A nanobody against a HicB family antitoxin

The site posed a problem of mixed chemistry: a helix that set greasy side chains among charged ones, beside a strand with backbone hydrogen bonds to offer. A binder had to cover the hydrocarbon without stranding the charges. The target was a HicB family antitoxin from a type II toxin-antitoxin system. Every structure and binding outcome here was computed, not measured.

Target sequence: MKLTVDIHKGEKFFIARVPELGVTTQGKTRQEAKKNLKEAVQLHLESMVEYMIEKGNVKFSNNRVISLSK

Starting nanobody: QVQLQESGGGLVQAGGSLRLSCAVSGSISEIIPMDWYRQAPGKQRELVASLFGDGRTKYADSVKGRFTITRDNAKNTVYLQMNSLKPEDTAVYYCHALVEEIEDDESLFFYWGQGTQVTVSS

Numbering is sequential along each chain. Mutated positions are the nanobody's, and the residues they touch are the target's. Each round was compared with the reference, the best design up to then.

The first round changed G to R at position 53, E to D at 100 and F to Q at 109. G53's backbone had hydrogen-bonded to Q42, E100 had paired with K34 and K38, and F109 had rested on K2. Modelled binding moved neither up nor down. All those contacts survived, suggesting that a shorter acid sufficed at 100 and that 109 needed no ring.

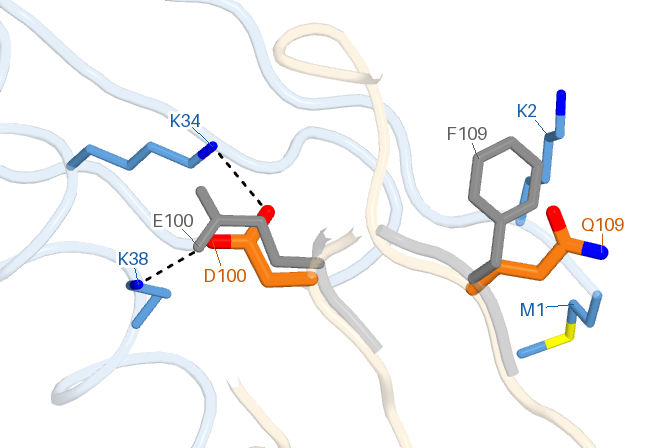
E to D at 100 and F to Q at 109 near target M1, K2, K34 and K38, with old side chains gray, new ones orange and the target blue. Here and below, any dashes link polar atoms that lie close in one sampled model; the text follows the consensus of the predictions, so the two can differ.

Next came Y to M at position 59, where tyrosine had grazed I53. Predicted binding stayed put. Methionine made equally slight contact, so this position probably contributed little.

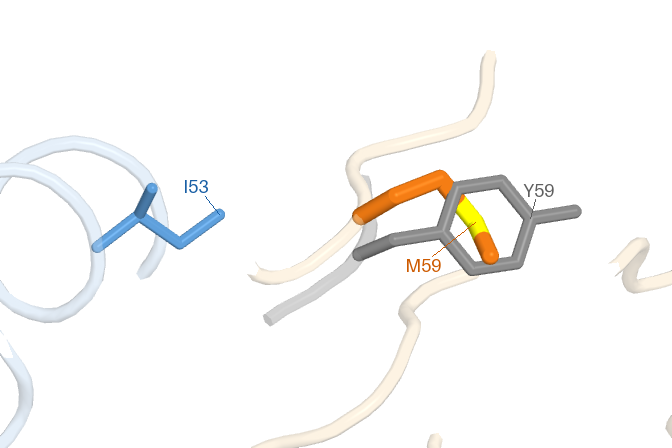
Y to M at 59, with target I53.

Round three changed I to L at position 32, which lay against K38 and Q42. The computed verdict was improved binding, and this became the reference. Leucine kept both partners, while the nanobody's P33 gained contact with Q42 and its F52 lost it. Branching farther from the backbone may have suited the hydrocarbon stems of these polar residues.

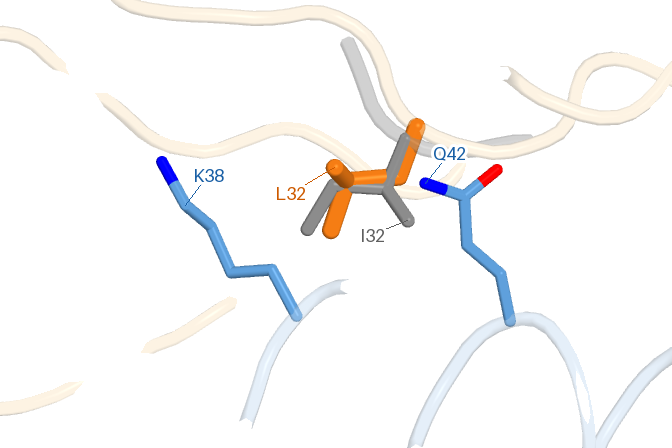
I to L at 32, with target K38 and Q42.

Round four combined G to N at position 53, H to Y at 96 and E to Y at 100. G53 had bonded to Q42, H96 had no lasting partner, and E100 had bridged K34 and K38. The short version was likely much worse binding. No reliable complex emerged; losing the acid between those lysines was a plausible, unisolated cause.

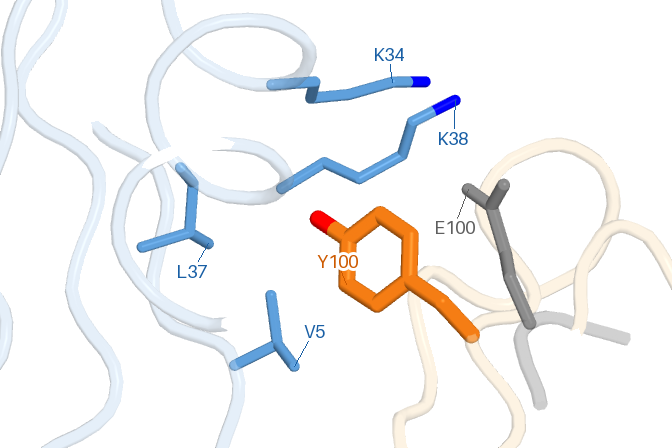
E to Y at 100, with target V5, K34, L37 and K38.

Then came L to V at position 32, E to L at 106 and S to T at 107, which had met K38 and Q42, the V5 backbone, and K2, respectively. This variant was a far weaker predicted binder, with no dependable placement. Valine may have been too short, or the CDR3 mutations may have disturbed pairing with the target's strand.

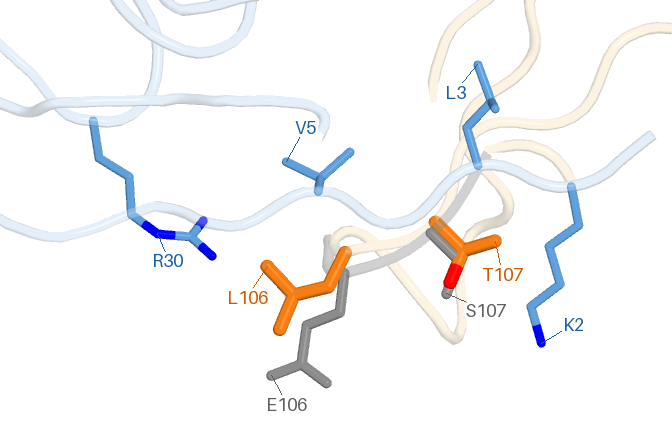
E to L at 106 and S to T at 107, with target K2, L3, V5 and R30.

Round six changed E to K at position 30, D to Q at 105 and S to D at 107. E30 had paired with K38, D105 with R30 and K34, and S107 had touched K2. Afterwards, expected affinity was far lower and the docking uncertain. Removing acids from a basic patch, and adding a lysine, probably spoiled the charge match.

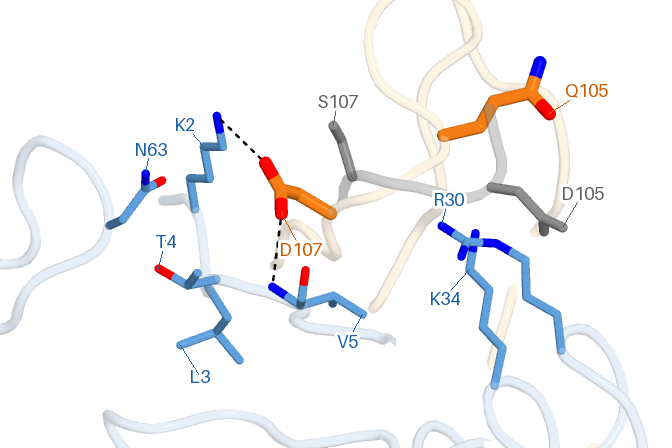
S to D at 107 and D to Q at 105, with target residues including K2, R30 and K34.

Round seven tried P to L at position 33, K to F at 58 and F to Y at 109. P33 had touched Q42 and L45, K58 had lain along E46, V49 and E50, pairing with the last, and F109 had met K2. In the model, binding held level. F58 covered the same residues, perhaps trading a salt bridge for packing; L33 only brushed L45, and Y109 kept K2.

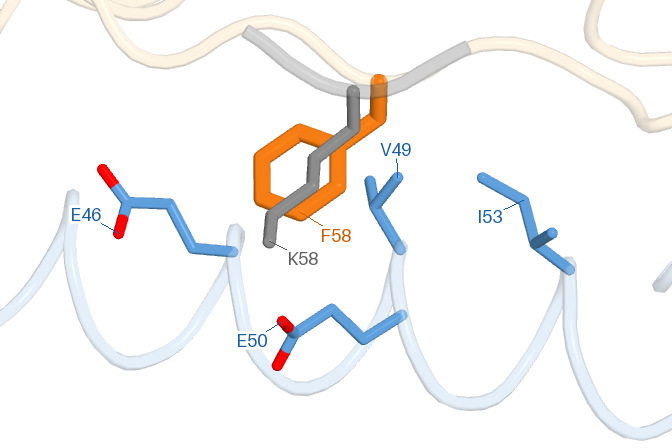
K to F at 58, with target E46, V49, E50 and I53.

Round eight changed S to I at position 50, on the fringe of V49. Predicted binding went down. Isoleucine reached V49, but the nanobody's F52 lost it, and its R56 stopped lying against E46. The added bulk apparently displaced more useful neighbours.

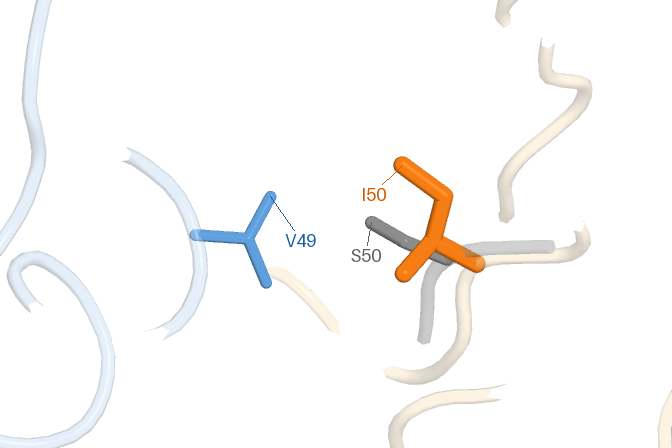
S to I at 50, with target V49.

Next were F to Y at position 52, E to W at 106 and F to Y at 109. F52 had covered L45, E46 and V49, E106 had bonded to the V5 backbone, and F109 had touched K2. The computed verdict was sharply worsened binding, without a trustworthy structure. Since Y109 had been tolerated earlier, suspicion fell on the hydroxyl at 52 or the bulk at 106.

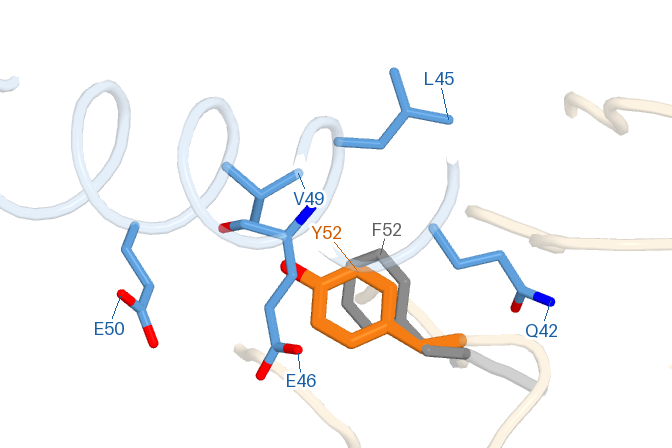
F to Y at 52, overlaid on the earlier pose, with target Q42, L45, E46, V49 and E50.

Round ten changed D to R at position 54, where aspartate sat near the like-charged E46. The prediction, in short, was no change. Arginine found no lasting partner, so relieving the repulsion seemed to count for little.

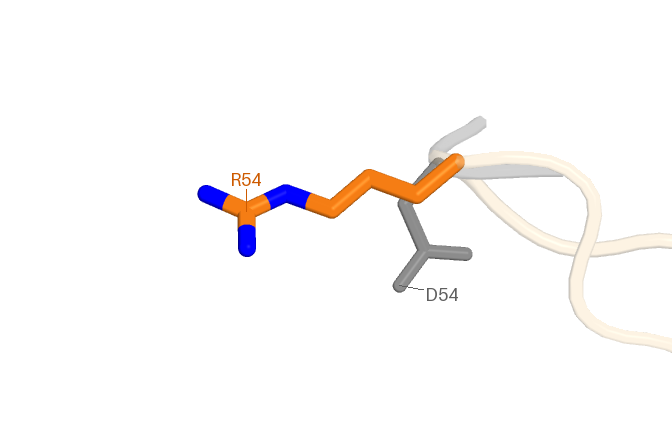
D to R at 54, with no target residue close enough to draw.

Round eleven changed L to G at position 32, removing the side chain against K38 and Q42. This variant was a much weaker binder in the model, which could not place it reliably. Lost packing, perhaps with a floppier CDR1, was the likely cause.

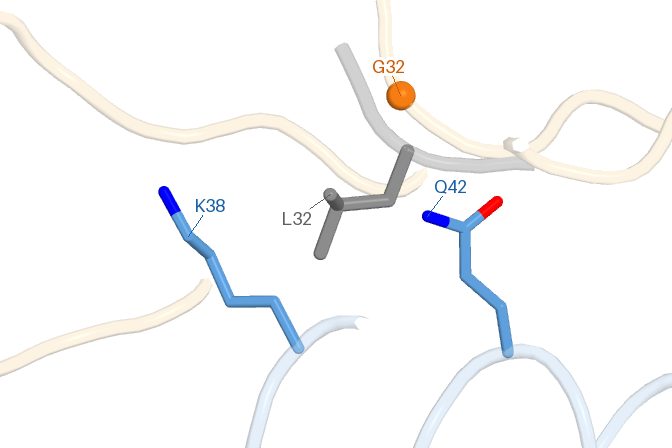
L to G at 32, overlaid on the earlier pose, with target K38 and Q42.

Round twelve brought I to E at position 102, E to N at 106 and F to T at 109. I102 had no regular partner, E106 had bonded to the V5 backbone, and F109 had rested on K2. Predicted affinity was higher, and all three mutations entered the reference. The contacts were unchanged and did not explain the gain, though shedding exposed hydrocarbon may have helped.

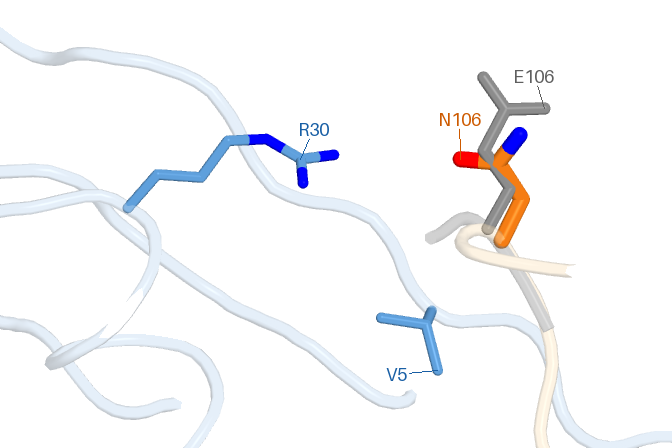
E to N at 106, with target V5 and R30.

Then came L to F at position 98, D to K at 105 and L to M at 108. L98 had touched L3, D105 had bridged R30 and K34, and L108 had bonded to the L3 backbone while covering V5. Modelled binding fell steeply, leaving no credible complex. Lysine facing basic residues was an obvious suspect, though crowding near L3 was also possible.

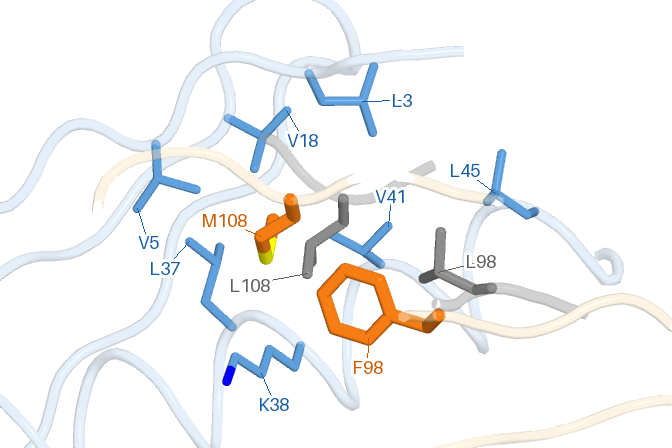
L to M at 108 and L to F at 98, with target residues including L3, V5, V41 and L45.

Round fourteen revisited D to R at position 54, where aspartate now lacked a stable partner. Computed binding stayed where it was. Arginine formed a salt bridge with E39, perhaps too exposed to matter, while the nanobody's S50 lost V49.

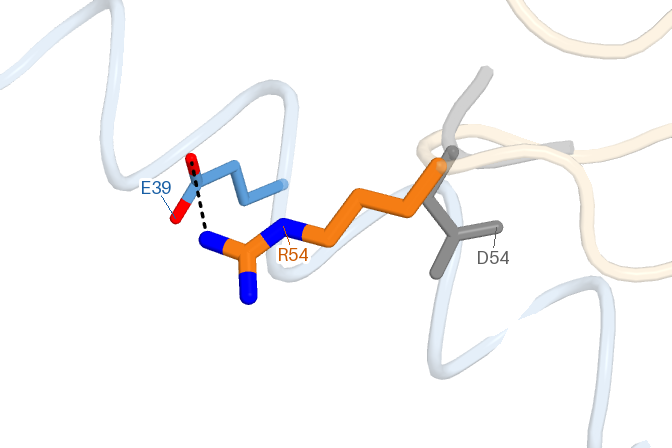
D to R at 54, with target E39.

Round fifteen changed Y to F at position 59, L to V at 98 and T to S at 109, which had skimmed I53, touched L3 and touched K2, respectively. The predicted verdict was much worse binding. F59 still skimmed I53, but V98 lost L3 and S109 only grazed M1 and K2. The shorter side chains probably loosened packing along the strand.

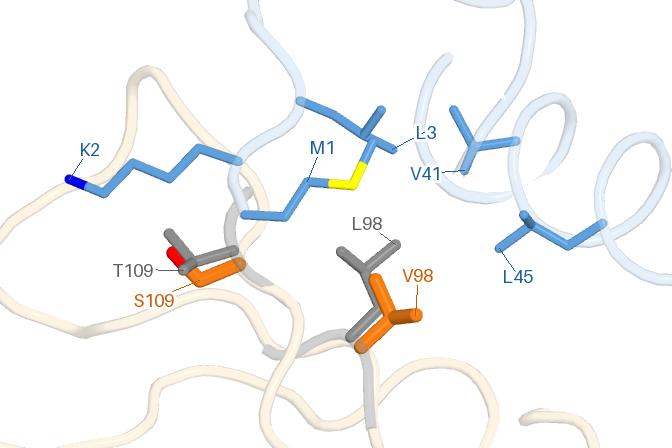
L to V at 98 and T to S at 109, with target M1, K2, L3, V41 and L45.

Round sixteen combined F to L at position 52, E to D at 100 and S to T at 107. F52 had spanned L45, E46 and V49, E100 had paired with K34 and K38, and S107 had met K2. The upshot was likely worse binding. D100 kept its salt bridges, but L52 retained only E46 and T107 made glancing contacts. Uncovering L45 and V49 was a plausible cost.

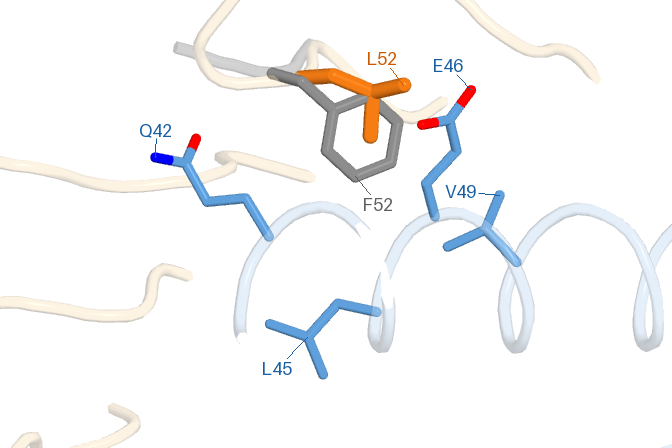
F to L at 52, with target Q42, L45, E46 and V49.

Next came L to V at position 98, L to D at 108 and F to W at 110. L98 had touched L3, L108 had covered V5, and F110 had met M1, L3 and L45, the latter two positions also pairing with the target's backbone. This variant was a far weaker predicted binder, with an unresolved pose. Charge and altered sizes probably disrupted this hydrophobic cluster.

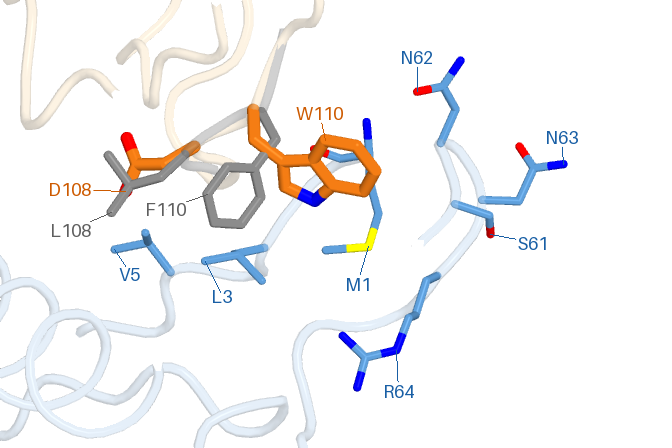
F to W at 110 and L to D at 108, overlaid on the earlier pose, with target residues including M1, L3 and V5.

Round eighteen joined P to L at position 33, D to R at 54 and K to F at 58. P33 had touched Q42 and L45, D54 had been unpartnered, and K58 had lain across V49, pairing with E46 and E50. Expected affinity rose, and this became the reference. L33 merely brushed L45, but R54 met Q42 and L43 and paired with E46, F58 extended to I53, and the nanobody's R56 picked up E50. Each mutation had appeared in a neutral round, so they may have cooperated, with arginines taking over the lysine's charge pairing.

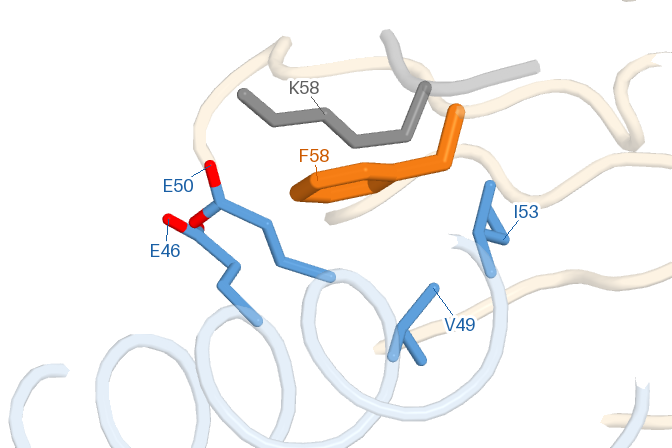
K to F at 58, with target E46, V49, E50 and I53.

Round nineteen changed L to G at position 33, R to S at 54 and D to E at 105. L33 had brushed L45, R54 had engaged Q42, L43 and E46, and D105 had bridged R30 and K34. Modelled binding moved downward. G33 lost contact, S54 only hydrogen-bonded to E46, and E105 made just a backbone hydrogen bond with K34. The missing salt bridges probably contributed.

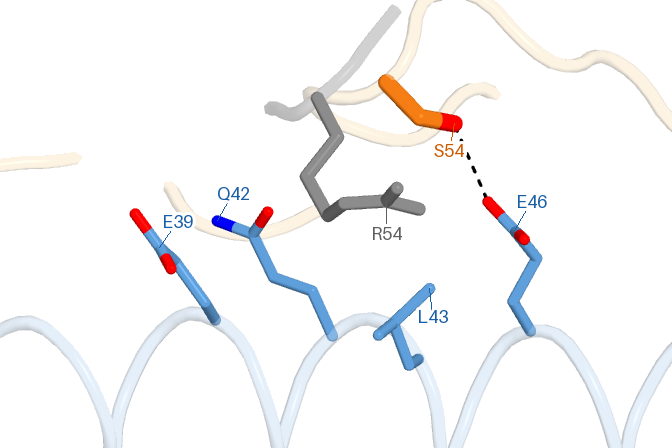
R to S at 54, with target E39, Q42, L43 and E46.

The best design came from round eighteen, carrying L32, L33, R54, F58, E102, N106 and T109. Its modelled interface was confident, and its predicted binding far better than the starting nanobody's.

Final nanobody: QVQLQESGGGLVQAGGSLRLSCAVSGSISEILLMDWYRQAPGKQRELVASLFGRGRTFYADSVKGRFTITRDNAKNTVYLQMNSLKPEDTAVYYCHALVEEEEDDNSLTFYWGQGTQVTVSS

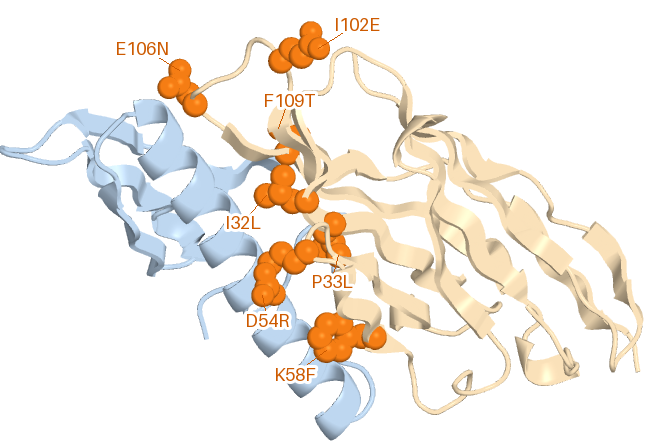
The final complex, target pale blue and nanobody pale orange, with mutated side chains as orange spheres.

The predictions favored a binder that matched each zone of this target. Acids at nanobody positions 30, 100 and 105 faced the target's R30, K34 and K38, with leucine at 32 against K38 and Q42. Farther along the helix, L47, F52 and F58 covered the target's surface from L45 to I53, while arginines at 54 and 56 answered E46 and E50. Along the target's strand, positions 106, 108 and 110 supplied backbone hydrogen bonds, backed by hydrophobic L98, L108 and F110. The clearest things to avoid were glycine at 32 and isoleucine's bulk at 50. Less certainly, since those mutations came in groups, the models disfavored removing the acids, shrinking 52 or 98, and putting charge at 108.